Antibody mutations against a bacterial DUF5666 protein

The target is a bacterial protein containing a DUF5666 domain.

Target sequence: MQRLTLFAAGLVLSTGALAHHGWSEYQSDKPLDLSGTIEQAGYEQPHGFVRLKTADNKTWLVVLAPPSRMESRGLAREMLKPGQRATVHGYPHRSKSDELRAENITIEGKKTELR

The binder is an antibody Fv, starting from: VH: EVQLQQSGADLVKPGASVKLSCTASGFTSTDYFIHWVKQRPEQGLEWIGRIHFGRGTTKYDPKFQGKATITTDTSSNTAYLQLSSLTSEDTAVYYCASEEDEDLEALDYWGQGTSVTVSS VL: DIQMTQSPASLSASVGETVTITCRASGNLYGILAWYQQKQGKSPQLLVYSASNLADGVPSRFSGSGSGTQYSLKINSLQPEDFGSYYCQHAGVNSWTFGGGTKLEIK

Backbone model:
Amino acid sequence: MQRLTLFAAGLVLSTGALAHHGWSEYQSDKPLDLSGTIEQAGYEQPHGFVRLKTADNKTWLVVLAPPSRMESRGLAREMLKPGQRATVHGYPHRSKSDELRAENITIEGKKTELR
Amino acid sequence: EVQLQQSGADLVKPGASVKLSCTASGFTSTDYFIHWVKQRPEQGLEWIGRIHFGRGTTKYDPKFQGKATITTDTSSNTAYLQLSSLTSEDTAVYYCASEEDEDLEALDYWGQGTSVTVSS
Amino acid sequence: DIQMTQSPASLSASVGETVTITCRASGNLYGILAWYQQKQGKSPQLLVYSASNLADGVPSRFSGSGSGTQYSLKINSLQPEDFGSYYCQHAGVNSWTFGGGTKLEIK
Repeated sequence: MQRLTLFAAGLVLSTGALAHHGWSEYQSDKPLDLSGTIEQAGYEQPHGFVRLKTADNKTWLVVLAPPSRMESRGLAREMLKPGQRATVHGYPHRSKSDELRAENITIEGKKTELR
Repeated sequence: EVQLQQSGADLVKPGASVKLSCTASGFTSTDYFIHWVKQRPEQGLEWIGRIHFGRGTTKYDPKFQGKATITTDTSSNTAYLQLSSLTSEDTAVYYCASEEDEDLEALDYWGQGTSVTVSS
Repeated sequence: DIQMTQSPASLSASVGETVTITCRASGNLYGILAWYQQKQGKSPQLLVYSASNLADGVPSRFSGSGSGTQYSLKINSLQPEDFGSYYCQHAGVNSWTFGGGTKLEIK
């Protein structure tokens, strides 16, 4: 008779060690729309970003998606260039007053879903 | 530590509806997704849909449009899957699973599953 | 609508062997592919995300690879606890898709 006694550590599946900026850092009950001009952009792991200057002269750090997701959804690196106008829908950071994580971004009338 | 606790097994009649529950613990906010996944006996996994827990917005696989309705109750940390007009094809185990770290693009925590049996 | 074909559908292997399971997609997945293990009578558990990254706590004998339309899960030096079913998964914009599964049985 063989009984597999499995109560050794099972496969422990945790996202905590690899997640560094989850959506929990953002105020999901307070959506915000921003429109402005891209001053700077990044298209690298773990998330792309734009620095978006709005009409009130405030510059927001807008956190986007991983490059693979942006690429698969048709948001190419070249679309995120300085001088480009963009509209974002997202959620402000809980403690950083000039940071927002985007649910979608619109450039030249093309809306890209980032979640 | 995130945990998803699902409701117990159901035996139901054809044509009826059933509502399954998935109670979450260990999340620090309501900004996560709960997914529902179907597994018929000796079959693979089928994605049903997901709900954003805090906002209540949903997406469904086209195969489950009109069959499945996913809802939440944020005060009890519970997500629900309602299945309507049950047939023998709905006999399956139904899993809830979470998507908290969306950068994984994967289901990081799973409930234990709820067995639904549709018989006359 | 991405369709995924997993192969083989079933396979028998001995403890200590190395096995490879493949997942082929009808279109480019851009590396957006996960692998799950489901032991008999248990819930699925995440093994690999983004094609090649091990989930926390997953033994290093598991590895994922691939790009474009073709992906693989390799299990080196099989252990008794590795027998069960394996599924690939893609997270699409409108729908998530699982492969048909691979049942790995002890020989």

The site includes helical residues W23, S24, S68, R69, E71, S72 and R73, strand residues Y91, R101 and E103, and loop residues S28, H47, P66 and R115. Target residues have no prefix, while H: and L: mark the binder's heavy and light chains, each numbered sequentially. All structures, and all verdicts on binding, are computed rather than measured. Each candidate is compared with its parent, the best design so far.

We begin with A to L at position L:55 in CDR-L2 and V to A at position L:93 in CDR-L3. L:A55 has no stable target contact, and L:V93 rests against R73. The pair is worth a look, because it is predicted to improve binding, and this candidate becomes the parent. The pose shifts, but L:A93 still meets R73 and L:L55 makes no lasting contact. These contacts do not explain the gain, and neither mutation can be credited alone.

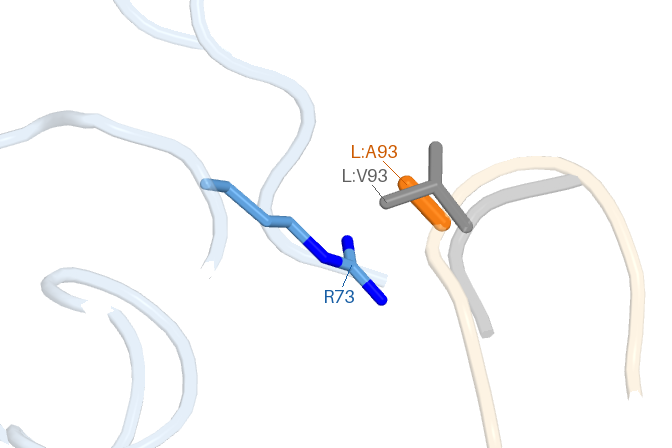
V to A at position L:93 beside R73, with the old side chain gray, the new one orange and target residues blue. Only one of the repeated predictions is pictured each time, with dashes for its possible hydrogen bonds; the description keeps to bonds found in a majority of the models.

Next is D to N at position H:103 in CDR-H3, where aspartate hydrogen-bonds to H47 and forms a salt bridge with R101. Grafting this onto the parent loosens its predicted grip. Asparagine loses both interactions and only grazes P66 and R69, although H:D31 gains a hydrogen bond to the S24 backbone. The two side chains are similar in shape, so the missing charge is the likely cause.

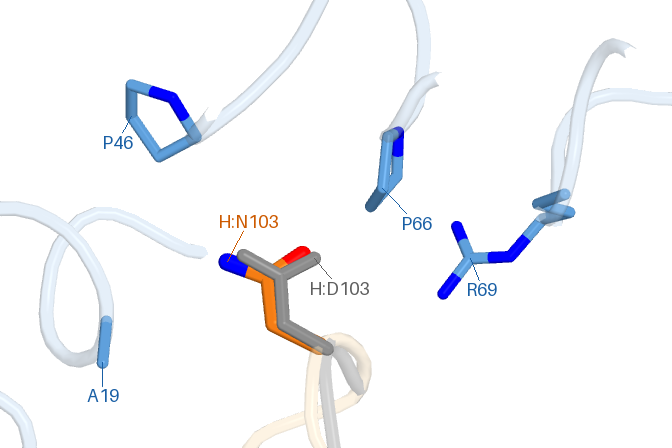
D to N at position H:103, with A19, P46, P66 and R69.

Consider Y to S at position L:30 in CDR-L1, where tyrosine lies against E71 and S72. The thing to know about this mutation is that it greatly weakens the modelled interaction. The pose moves, and serine merely brushes S68, E71 and S72. It keeps a hydroxyl but probably cannot cover the helix as the broad ring does.

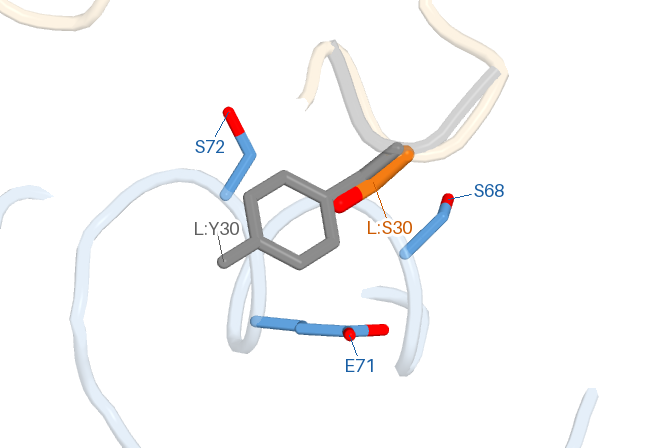
Y to S at position L:30, with S68, E71 and S72.

F to L at position H:33 in CDR-H1 replaces a ring that sits against R115. With it, the binder is expected to bind less tightly. Leucine makes no stable contact, and H:D31 loses its packing with W23. New packing of H:E102 with R115 and H:D103 with H47 does not compensate. An aromatic face plausibly suits arginine's flat, charged end better than a branched chain does.

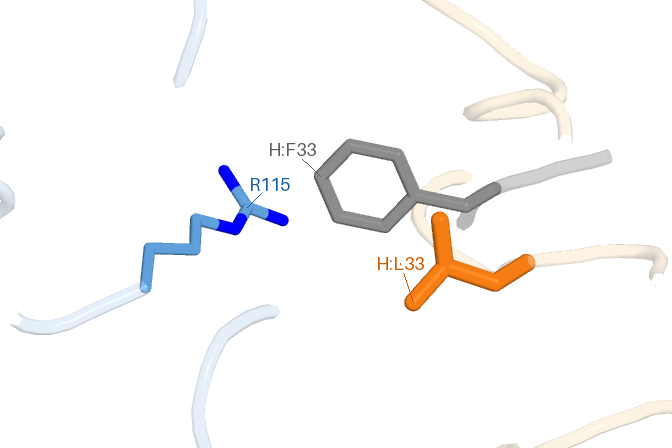
F to L at position H:33, with R115.

Now take E to Y at position H:102 in CDR-H3. The glutamate touches and hydrogen-bonds to W23 and pairs with R115, while a backbone hydrogen bond links this position to R69. The mutation deserves a look, because it severely impairs predicted binding. No reliable pose emerges, so the new contacts are unknown. A bulky, neutral ring is probably a poor substitute for a carboxylate serving two partners.

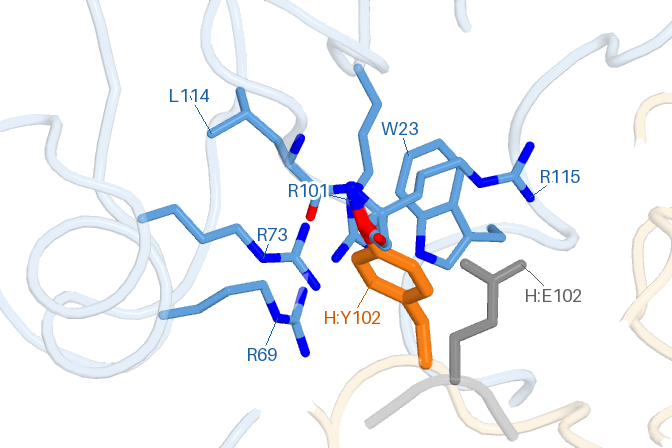
E to Y at position H:102, with nearby residues including W23, R69 and R115.

Another candidate combines D to S at position H:31 in CDR-H1 with D to I at position H:103. H:D31 contacts W23 and pairs with R115, while H:D103 holds H47 and R101. Grafting both onto the parent greatly loosens its computed grip, leaving the pose uncertain. Removing two acidic partners of arginines is a likely reason, though their shares cannot be separated.

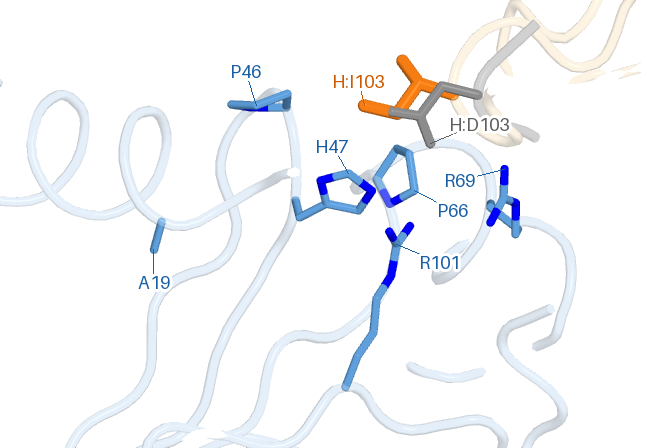
D to I at position H:103, with nearby residues including H47, P66 and R101.

E to G at position H:105 in CDR-H3 comes with Y to E at position L:30. The original glutamate lies along R69 and forms a salt bridge with it, and the tyrosine covers E71 and S72. The thing to know is that this pair sharply weakens the predicted interaction. The binder cannot be placed with confidence. Glycine offers R69 no side chain, and the new glutamate may be repelled by E71, so either could be responsible.

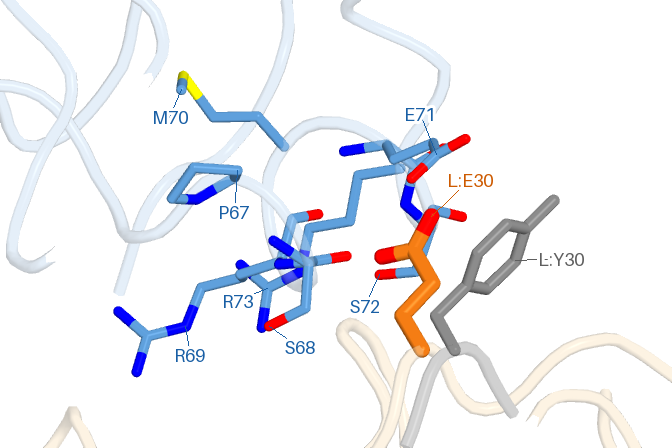
Y to E at position L:30, overlaid on the parent's pose near S68, E71 and S72.

We turn to R to F at position H:55 in CDR-H2, together with E to D at position H:105, the partner of R69. H:R55 leans on and hydrogen-bonds to Y91 and pairs with E103, though it sits near the like-charged R115. With these mutations, the binder is expected to bind less tightly. In a shifted pose, phenylalanine contacts W23, Y26, S28 and Y91, aspartate keeps the R69 salt bridge, and H:E102 switches from R115 to R101. The added packing may not repay arginine's lost polar bonds, but the shorter acid could also contribute.

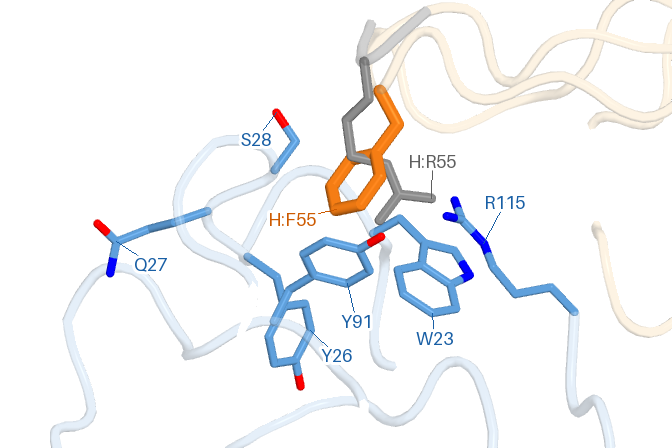
R to F at position H:55, with nearby residues including W23, Y26, S28 and Y91.

K to G at position H:59 in CDR-H2 removes a lysine that only skims R115. It is worth a look, because it impairs modelled binding. Glycine has no stable target contact, and the pose shifts. So faint a lost contact hardly explains the result, and added backbone flexibility is only a possibility.

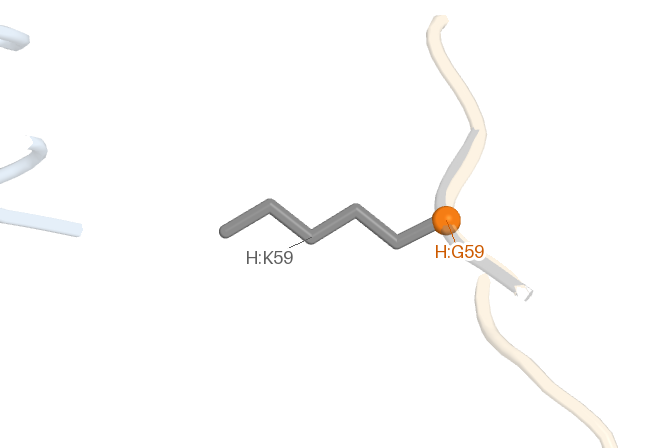
K to G at position H:59, with no target residue close enough to be drawn.

R to F at position H:55 returns, now with A to D at position L:93. The arginine engages Y91 and E103, and the alanine touches R73. Grafting these onto the parent loosens its predicted grip considerably, and no dependable pose results. Aspartate might seem a natural partner for R73, but burying a charge can be costly. That remains a guess, since the arginine is lost too.

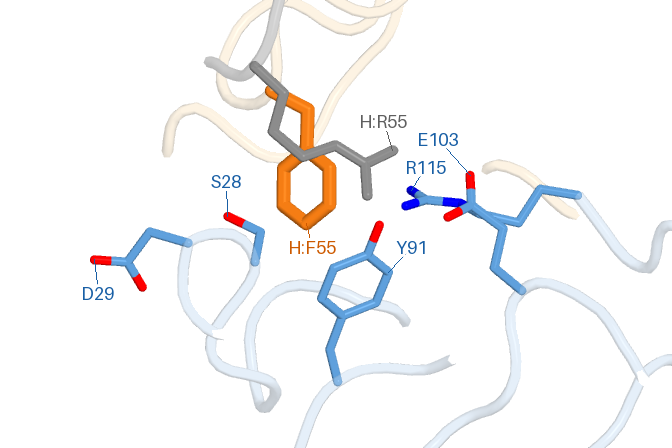
R to F at position H:55, overlaid on the parent's pose near S28, Y91, E103 and R115.

E to R at position H:105 reverses the charge that pairs with R69. The thing to know here is that the computed interaction becomes far weaker. The pose is unresolved, but a long, positive side chain facing R69 would probably bring repulsion and crowding.

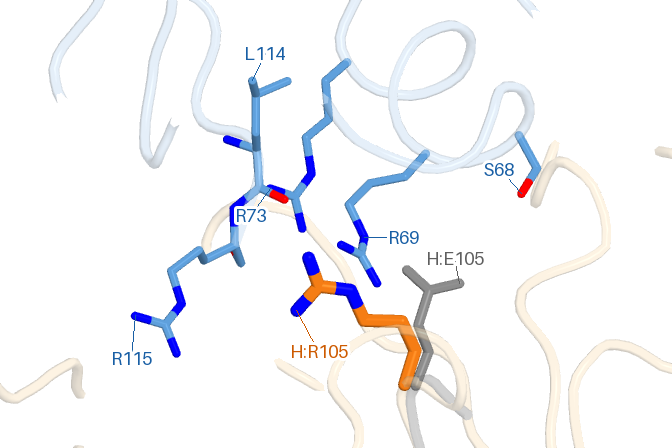
E to R at position H:105, overlaid on the parent's pose near S68, R69 and R73.

Next come D to E at position H:31, which contacts W23 and R115, and Y to R at position L:30, which contacts E71 and S72. With both, the binder is expected to bind much less tightly, and its placement is uncertain. Glutamate preserves the charge but may be too long. Losing the tyrosine ring could also suffice, as the serine candidate suggests.

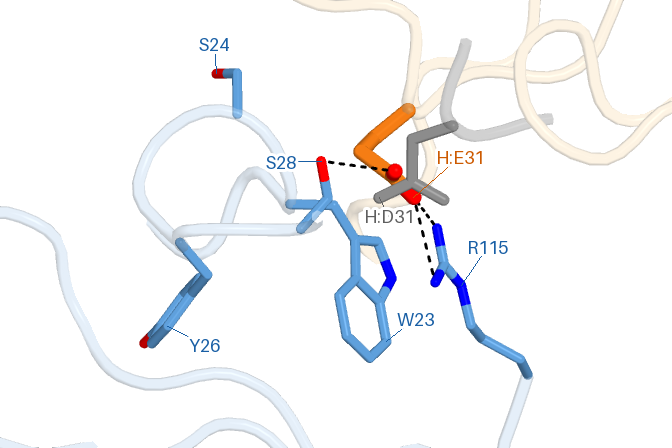
D to E at position H:31, with nearby residues including W23, S28 and R115.

F to V at position H:27 in CDR-H1 accompanies E to Q at position H:105. The phenylalanine has no stable target contact, while the glutamate forms its salt bridge with R69. This pair merits a look, because it improves predicted binding, and it gives us a new parent. Valine also makes no lasting contact. Glutamine stays against R69 and hydrogen-bonds to both S68 and R69, and H:D103 gains packing with H47. An amide can donate as well as accept hydrogen bonds, which may outweigh the lost charge, although an indirect effect of valine cannot be excluded.

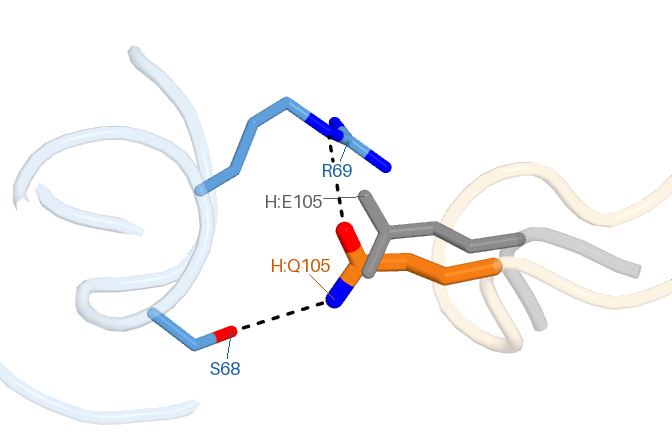
E to Q at position H:105, with S68 and R69.

G to L at position H:54 in CDR-H2 adds a side chain where there is no stable target contact. Grafting it onto the parent improves its modelled grip, so it too is carried forward. Leucine settles against S28. Neighboring H:R55 gains a hydrogen bond to the S28 backbone and packing with Y91, while H:E102 loses packing with W23. Leucine probably fills unused space and helps seat the arginine.

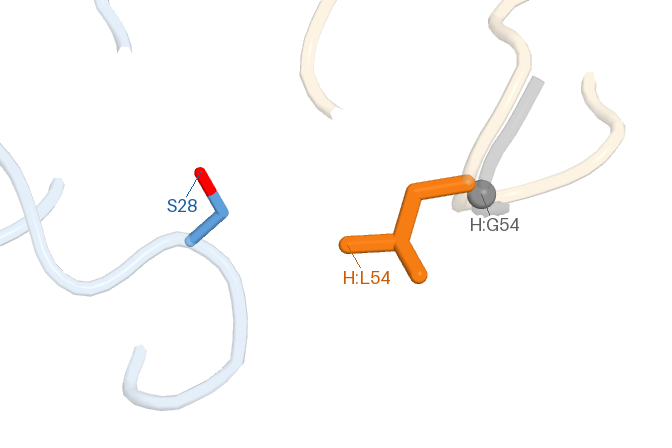
G to L at position H:54, with S28.

Q to Y at position H:105 replaces the amide that hydrogen-bonds to S68 and R69. The thing to know about it is that it greatly weakens the predicted interaction. No trustworthy pose is found. The rigid ring may be too large for this spot and unable to reproduce glutamine's bonds.

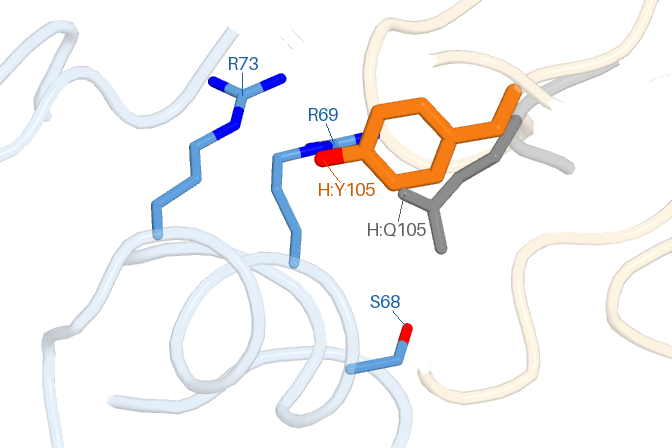
Q to Y at position H:105, overlaid on the parent's pose near S68, R69 and R73.

The best design overall carries H:V27, H:L54, H:Q105, L:L55 and L:A93. It is predicted to bind far better than the starting antibody, with a confidently modelled interface.

Final sequence: VH: EVQLQQSGADLVKPGASVKLSCTASGVTSTDYFIHWVKQRPEQGLEWIGRIHFLRGTTKYDPKFQGKATITTDTSSNTAYLQLSSLTSEDTAVYYCASEEDEDLQALDYWGQGTSVTVSS VL: DIQMTQSPASLSASVGETVTITCRASGNLYGILAWYQQKQGKSPQLLVYSASNLLDGVPSRFSGSGSGTQYSLKINSLQPEDFGSYYCQHAGANSWTFGGGTKLEIK

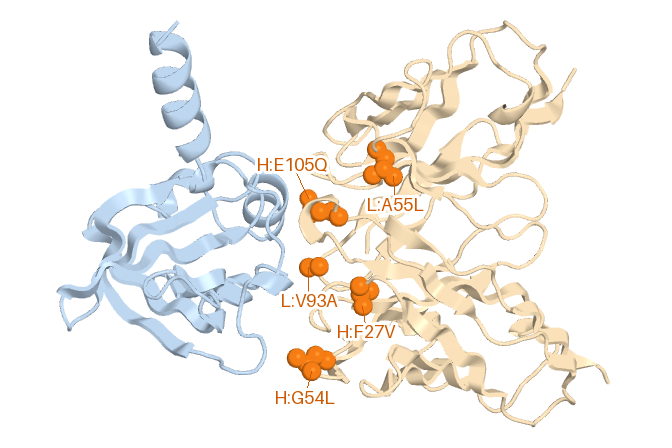
The final complex, with the target pale blue, the binder pale orange and the side chains that differ from the start as orange spheres.

The predictions favor acidic side chains facing two of the target's arginines: H:E102 at R115 and W23, and H:D103 at R101 and H47. H:D31 also pairs with R115, though it is never mutated alone. At S68 and R69, they favor a medium-sized polar residue at H:105, with glutamine in the best design.

Around this polar center, they favor aromatic rings at H:33 against R115 and at L:30 against E71 and S72, and leucine at H:54 against S28. The best design also keeps H:R55 for Y91 and E103, and a small nonpolar residue at L:93 beside R73, although neither choice is tested in isolation. The changes to avoid, on these predictions, are neutralizing H:D103, putting tyrosine at H:102, putting arginine or tyrosine at H:105, trading either ring for a smaller side chain, and reducing H:K59 to glycine.